User: The target is an OmpR/PhoB-type domain-containing protein from Gammaproteobacteria.

Target sequence: MVGGARLPLSPTESKVLQLIIDAGEAPISRASLEEKLYGANTCKSNTVEVTICRLRQKLGQHGYRINATRNRGYTISQDGAA

Starting nanobody, numbered sequentially: QVQLVETGGGLVQAGGSLRLSCATSGFTSRLIYMGWYRQAPGKERELVASILLGVFISYADSVKGRFTISRDNAKNTISLEMNSLKPDDTAVYYCNIRESIRSRRFNWGQGTQVTVSS

This is the structural model for those sequences.
Amino acid sequence: MVGGARLPLSPTESKVLQLIIDAGEAPISRASLEEKLYGANTCKSNTVEVTICRLRQKLGQHGYRINATRNRGYTISQDGAA
Amino acid sequence: QVQLVETGGGLVQAGGSLRLSCATSGFTSRLIYMGWYRQAPGKERELVASILLGVFISYADSVKGRFTISRDNAKNTISLEMNSLKPDDTAVYYCNIRESIRSRRFNWGQGTQVTVSS
């Protein structure tokens, strides 16, 4: 549905979310996300951090969170599982 | 136990349409991932379409505008409607699901052959 009330994901947001889901229970590191998004040769940027921030806002409306596990990376969980 | 059965494949002329279905069983809750993949002879399996977290739909560039993924939660069915088929779409199509983010197991079906002629 085009133009609906749902917040669509950008191509980068979709790719990052897919990568986090593909990692399963294991966190996926920032470095791994950077490599998969734009390879080893690009200049360093905060694109992953900005994308995670945007994902958190969009996912919260659907009851999901992206967790940052110190020194390990990102995982996803579902709110209200209790 | 989790089971996936793909149906709806077959032989179709270029420009034609097919609707693939993936019957899922062994699930009673919301799936975190549903996807269709395809594998042509001599090539690696590639993602065609996915529903992330039950709400965010994504398509491979090669199928955008032609394929539609959907889910019928009441029937536990994941569908791929394929229109404007091209010979390059010829492949075995597989559905894939994830029950939860804590699952360690990918759940794949056996696949269904789609052949697009001329």

Advisor: Every structure and every effect on binding here is a computed prediction, not a measurement.

User: The starting nanobody has no reliable pose, so its contacts are unknown. What does L53W+R98H, in its CDR2 and CDR3, do to affinity?

Advisor: It reduces predicted affinity. The pose stays uncertain, leaving no contacts to explain why.

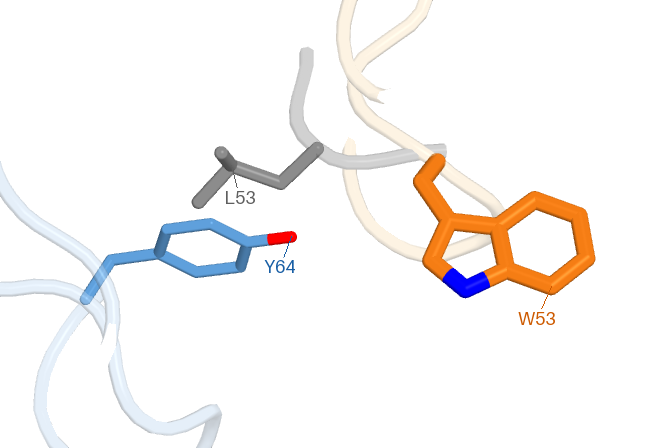
L53W near target Y64, with the old binder laid onto the new pose; close-ups show old side chains gray, new ones orange and target residues blue. Dashes in these pictures mark polar contacts in a single prediction; some don't hold up in repeat predictions, and the text doesn't count them.

User: Does S50E+L53D, both in CDR2 of the same parent, improve binding, or is it a liability?

Advisor: It's a predicted liability. The two acidic side chains produce no dependable pose, so the cause is unclear.

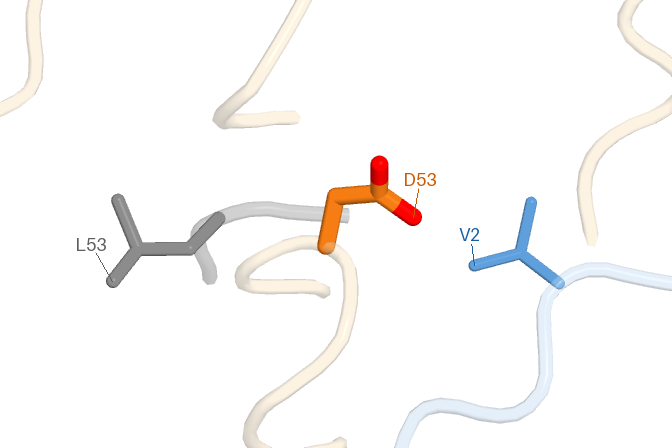
L53D near target V2, with the old binder laid onto the new pose.

User: Determine whether binding rises after L52F+I101Y, in CDR2 and CDR3.

Advisor: No, predicted binding falls. Even with two added aromatic rings, the nanobody finds no clear placement.

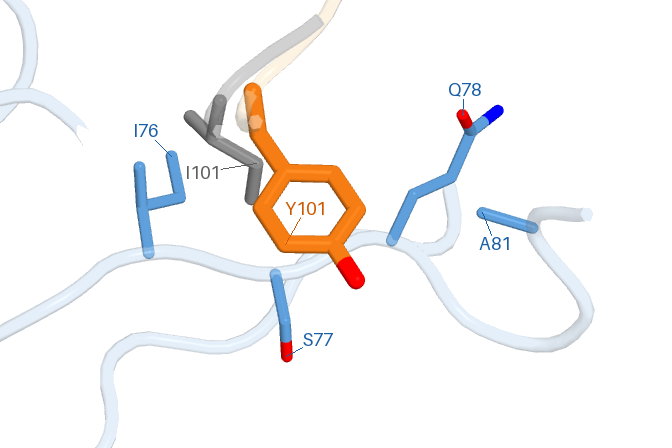
I101Y with target I76, S77, Q78 and A81.

User: What does Y33N+S58N, in CDR1 and CDR2, do to affinity?

Advisor: It raises predicted affinity, and this design becomes the parent. A credible pose appears, with binder N33 against target I21 and binder N58 against target S14. Removing the bulky tyrosine may let the nanobody settle against that helix, though either change could be responsible.

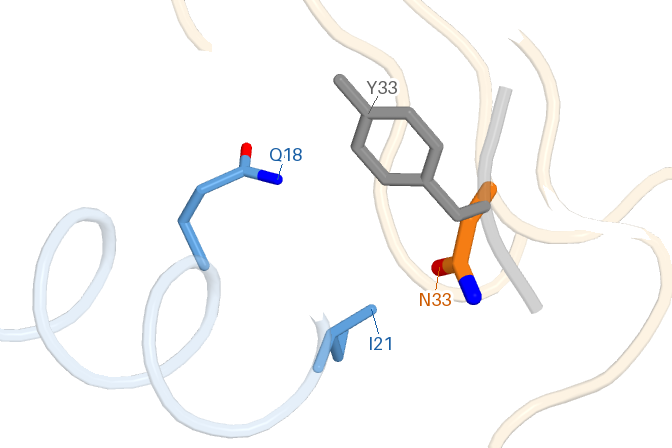
Y33N with target Q18 and I21.

User: Binder L53 packs against target L17, I21, Y64 and I76. Binder R98 hydrogen-bonds to target I21's backbone, and binder I101 rests on target Y64, I76 and S77. Does L53F+R98Y+I101F help or hurt?

Advisor: It's predicted to hurt badly, and the pose dissolves. A ring at 53 may crowd a hydrophobic patch that suits leucine, and tyrosine at 98 may forfeit the hydrogen bond. This round cannot separate the three changes.

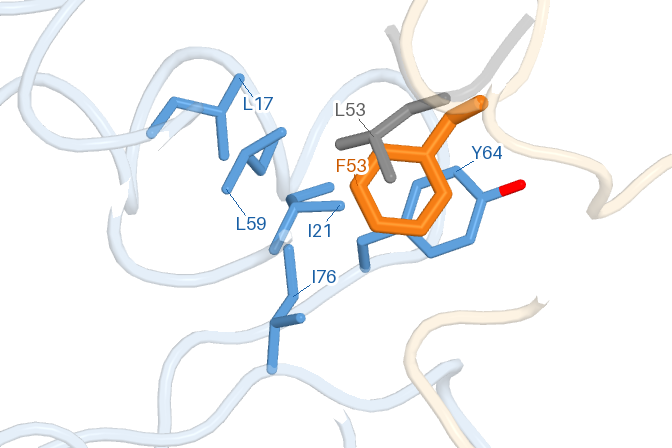
L53F with target L17, I21, L59, Y64 and I76.

User: Binder N33 contacts target I21, binder S50 grazes target Q18, and binder L52 lies against target L17, Q18 and I21. Does binding rise after N33R+S50G+L52W?

Advisor: No, it falls in the prediction, and no reliable pose remains. Arginine and tryptophan may be too bulky so close to the target helix.

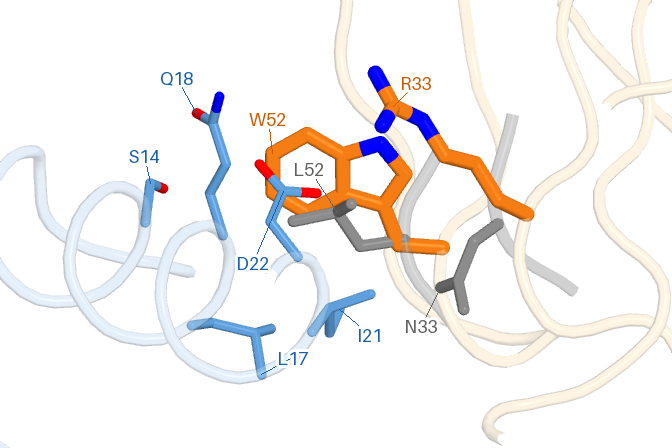
L52W and N33R with target S14, L17, Q18, I21 and D22.

User: Binder L53 still covers its hydrophobic patch, while F106 in CDR3 just brushes target D22. What does L53T+F106M do to affinity?

Advisor: It reduces modelled affinity and unsettles the pose. Threonine is shorter and more polar than leucine, so it probably covers the patch poorly, although F106M may contribute.

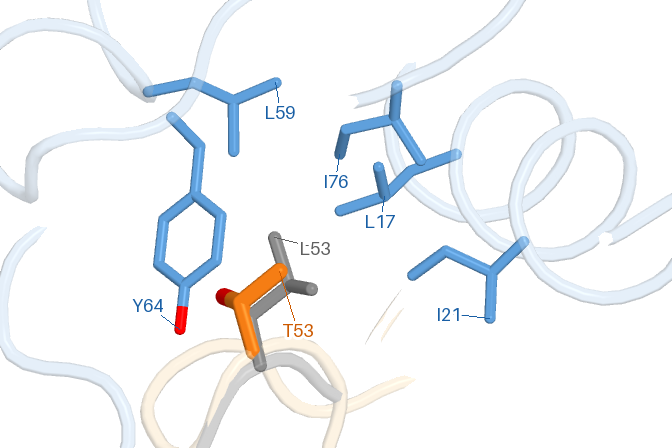
L53T with target L17, I21, L59, Y64 and I76.

User: Returning to binder S50, beside target Q18, and binder L53, on that patch: is S50K+L53Q an improvement or a liability?

Advisor: It's a large predicted liability, with no trustworthy pose. Glutamine would put a polar amide against greasy side chains, and lysine may not fit where serine sits.

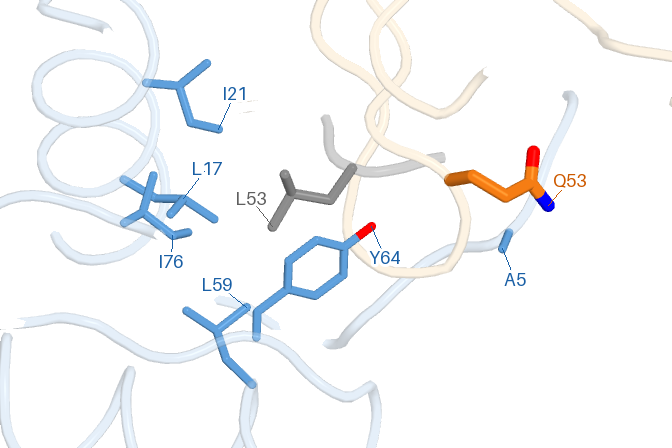
L53Q with target A5, L17, I21, L59, Y64 and I76.

User: Binder S50 lightly touches target Q18, and binder N58 rests on target S14. Determine whether binding rises after S50I+N58F.

Advisor: No, computed binding falls, and the placement becomes uncertain. This part of the helix is polar and may prefer small hydrogen-bonding partners to larger hydrophobic ones.

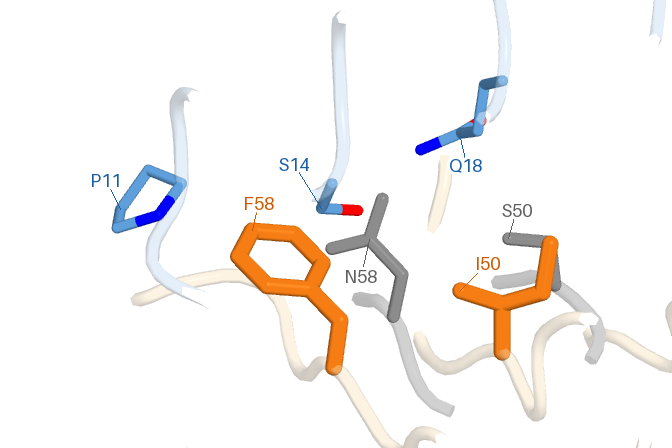
N58F and S50I with target P11, S14 and Q18.

User: Binder V55 in CDR2 packs against target H62, and binder I101 against target Y64, I76 and S77. What does V55I+I101F do to affinity?

Advisor: It raises predicted affinity, so both changes carry forward. Binder I55 keeps target H62, while binder F101 keeps isoleucine's partners and adds target Q78. Binder framework residue L47 gains target Q18, and binder F56 leaves target H62.

The ring plausibly covers more of the target's strands, though V55I may share the credit. Since F101 is accommodated here, the earlier loss with L53F+R98Y+I101F more likely comes from the other two changes.

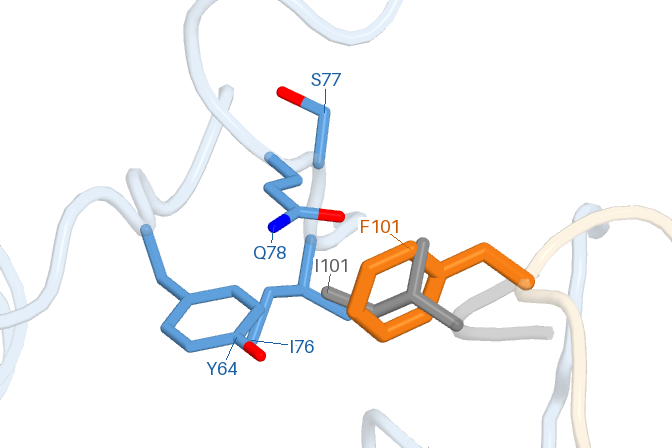
I101F with target Y64, I76, S77 and Q78.

User: Binder R30 in CDR1 skims target Q78, and binder F56 in CDR2 packs against target L9, L17 and L59. Does R30P+F56D improve binding, or is it a liability?

Advisor: It's a severe liability in the prediction, and the pose is lost. Burying aspartate's charge among three leucines is probably costly, and proline may also distort CDR1.

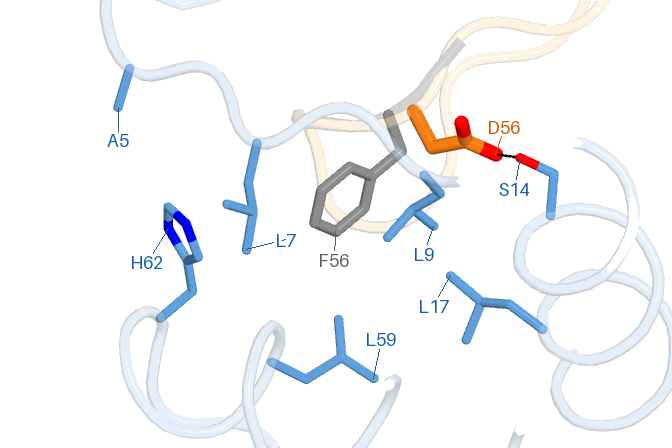
F56D with target A5, L7, L9, S14, L17, L59 and H62.

User: In CDR1, binder R30 and I32 make only glancing contact with target Q78 and I21, respectively. Does binding rise after R30S+I32V?

Advisor: Yes, predicted binding rises, making this the parent. Binder S30 has no stable contact, and binder V32 still grazes target I21.

Salt bridges form elsewhere, from binder D61 to target K15 and from binder R105 to target D22. Binder N33's packing and R98's hydrogen bond with target I21 both disappear. The changed residues' own contacts don't explain the gain, which may reflect a shift in how the nanobody sits.

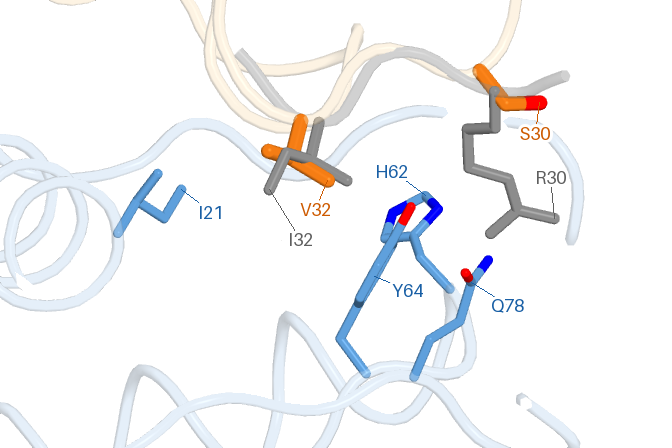
R30S and I32V with target I21, H62, Y64 and Q78.

User: Binder L52 packs against target L17, Q18 and I21, while binder G54 has no steady partner. What does L52K+G54A do to affinity?

Advisor: It sharply reduces predicted affinity and leaves no convincing pose. Lysine brings charge to a largely hydrophobic contact, and alanine may restrict a CDR2 turn that needs glycine's flexibility.

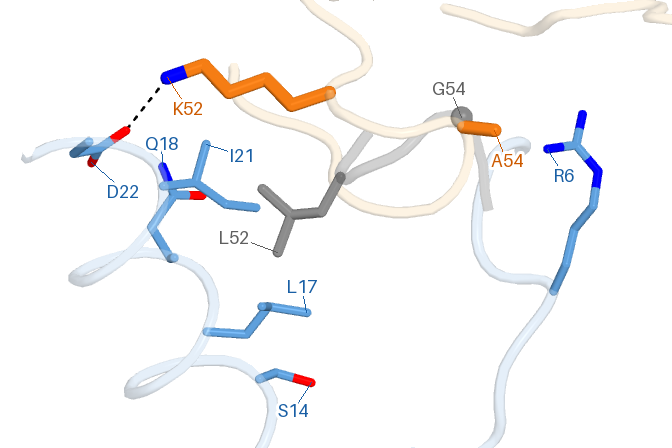
L52K and G54A with target R6, S14, L17, Q18, I21 and D22.

User: Binder L31 in CDR1 has no lasting target contact, and binder F56 now rests on target L9 and L59. Does L31P+F56V help or hurt?

Advisor: It's predicted to help, and both changes stay. Binder P31 remains off the interface, while binder V56 packs against target L7, L9 and L17. Binder I55 adds packing and a backbone-to-backbone hydrogen bond with target L7, and binder N33 hydrogen-bonds to target D22.

Valine stays hydrophobic but is smaller, perhaps letting CDR2 approach the target's N-terminal loop. Proline could also help by stiffening CDR1.

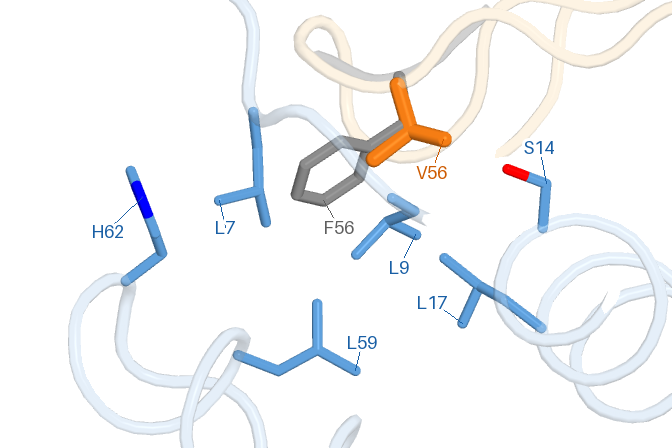
F56V with target L7, L9, S14, L17, L59 and H62.

User: Binder V56 sits among those three leucines, and binder F101 covers target I21, Y64, I76 and S77. Determine whether binding rises after V56R+F101S.

Advisor: No, modelled binding falls steeply, and the pose is no longer reliable. Two hydrophobic contacts are probably disrupted at once, with arginine bringing charge to the leucines and serine too small to replace the ring.

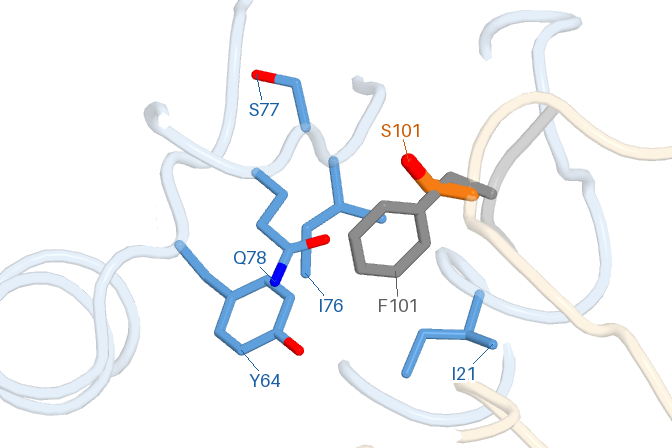
F101S with target I21, Y64, I76, S77 and Q78.

User: Binder I57 in CDR2 brushes target S14. In CDR3, binder E99 has no steady contact and binder R105 forms a salt bridge with target D22. What does I57L+E99P+R105A do to affinity?

Advisor: It raises predicted affinity, and all three changes are kept. Binder L57 packs against target G4 and A5, while binder P99 and A105 make no stable contact. Binder N33 moves its hydrogen bond from target D22 to Q18, and binder F101 loses target I21.

The salt bridge appears dispensable. Extra packing on the N-terminal loop or a stiffer CDR3 might explain the gain, but neither is isolated.

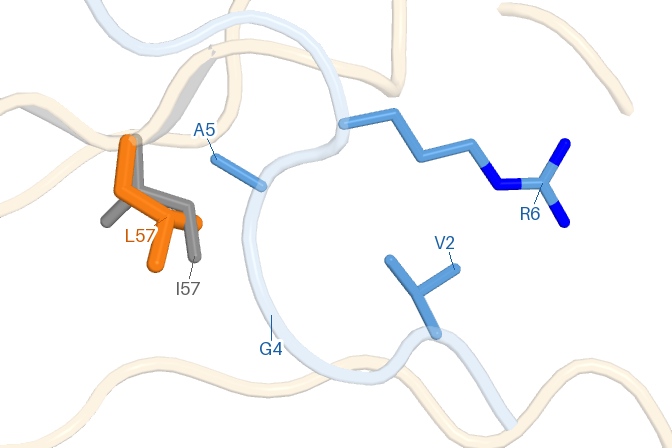
I57L with target V2, G4, A5 and R6.

User: Which design is best overall, and what does this target want from a binder?

Advisor: The best comes from that last round. It is predicted to bind far better than the start, with a confidently modelled interface.

Final sequence: QVQLVETGGGLVQAGGSLRLSCATSGFTSSPVNMGWYRQAPGKERELVASILLGIVLNYADSVKGRFTISRDNAKNTISLEMNSLKPDDTAVYYCNIRPSFRSRAFNWGQGTQVTVSS

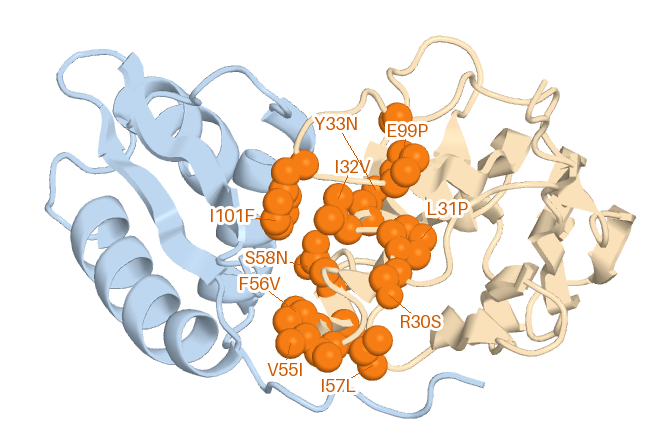
The whole final complex, with the target pale blue, the binder pale orange and side chains that differ from the start as orange spheres.

The predictions favor a hydrophobic CDR2 with medium-sized side chains. Binder L52 and L53 cover target L17 and I21, with L53 also reaching target Y64. Binder V56 meets target L7, L9 and L17. Binder I55 and L57 lie along the target's N-terminal loop, with I55 making backbone hydrogen bonds to target R6 and L7.

Beside this core, they favor small polar residues: binder N33, S50 and N58 all hydrogen-bond to target Q18. In CDR3, they favor phenylalanine at 101, against target Y64, I76 and S77, and arginine at 98, which in the final model bonds to the backbone of target I21 and D22.

Because every round combines changes, the warnings apply to combinations. The predictions disfavor designs with charged or polar residues at binder positions 52, 53 or 56, aromatic rings at 52 or 53, larger side chains at 33, 50 or 58, or serine at 101.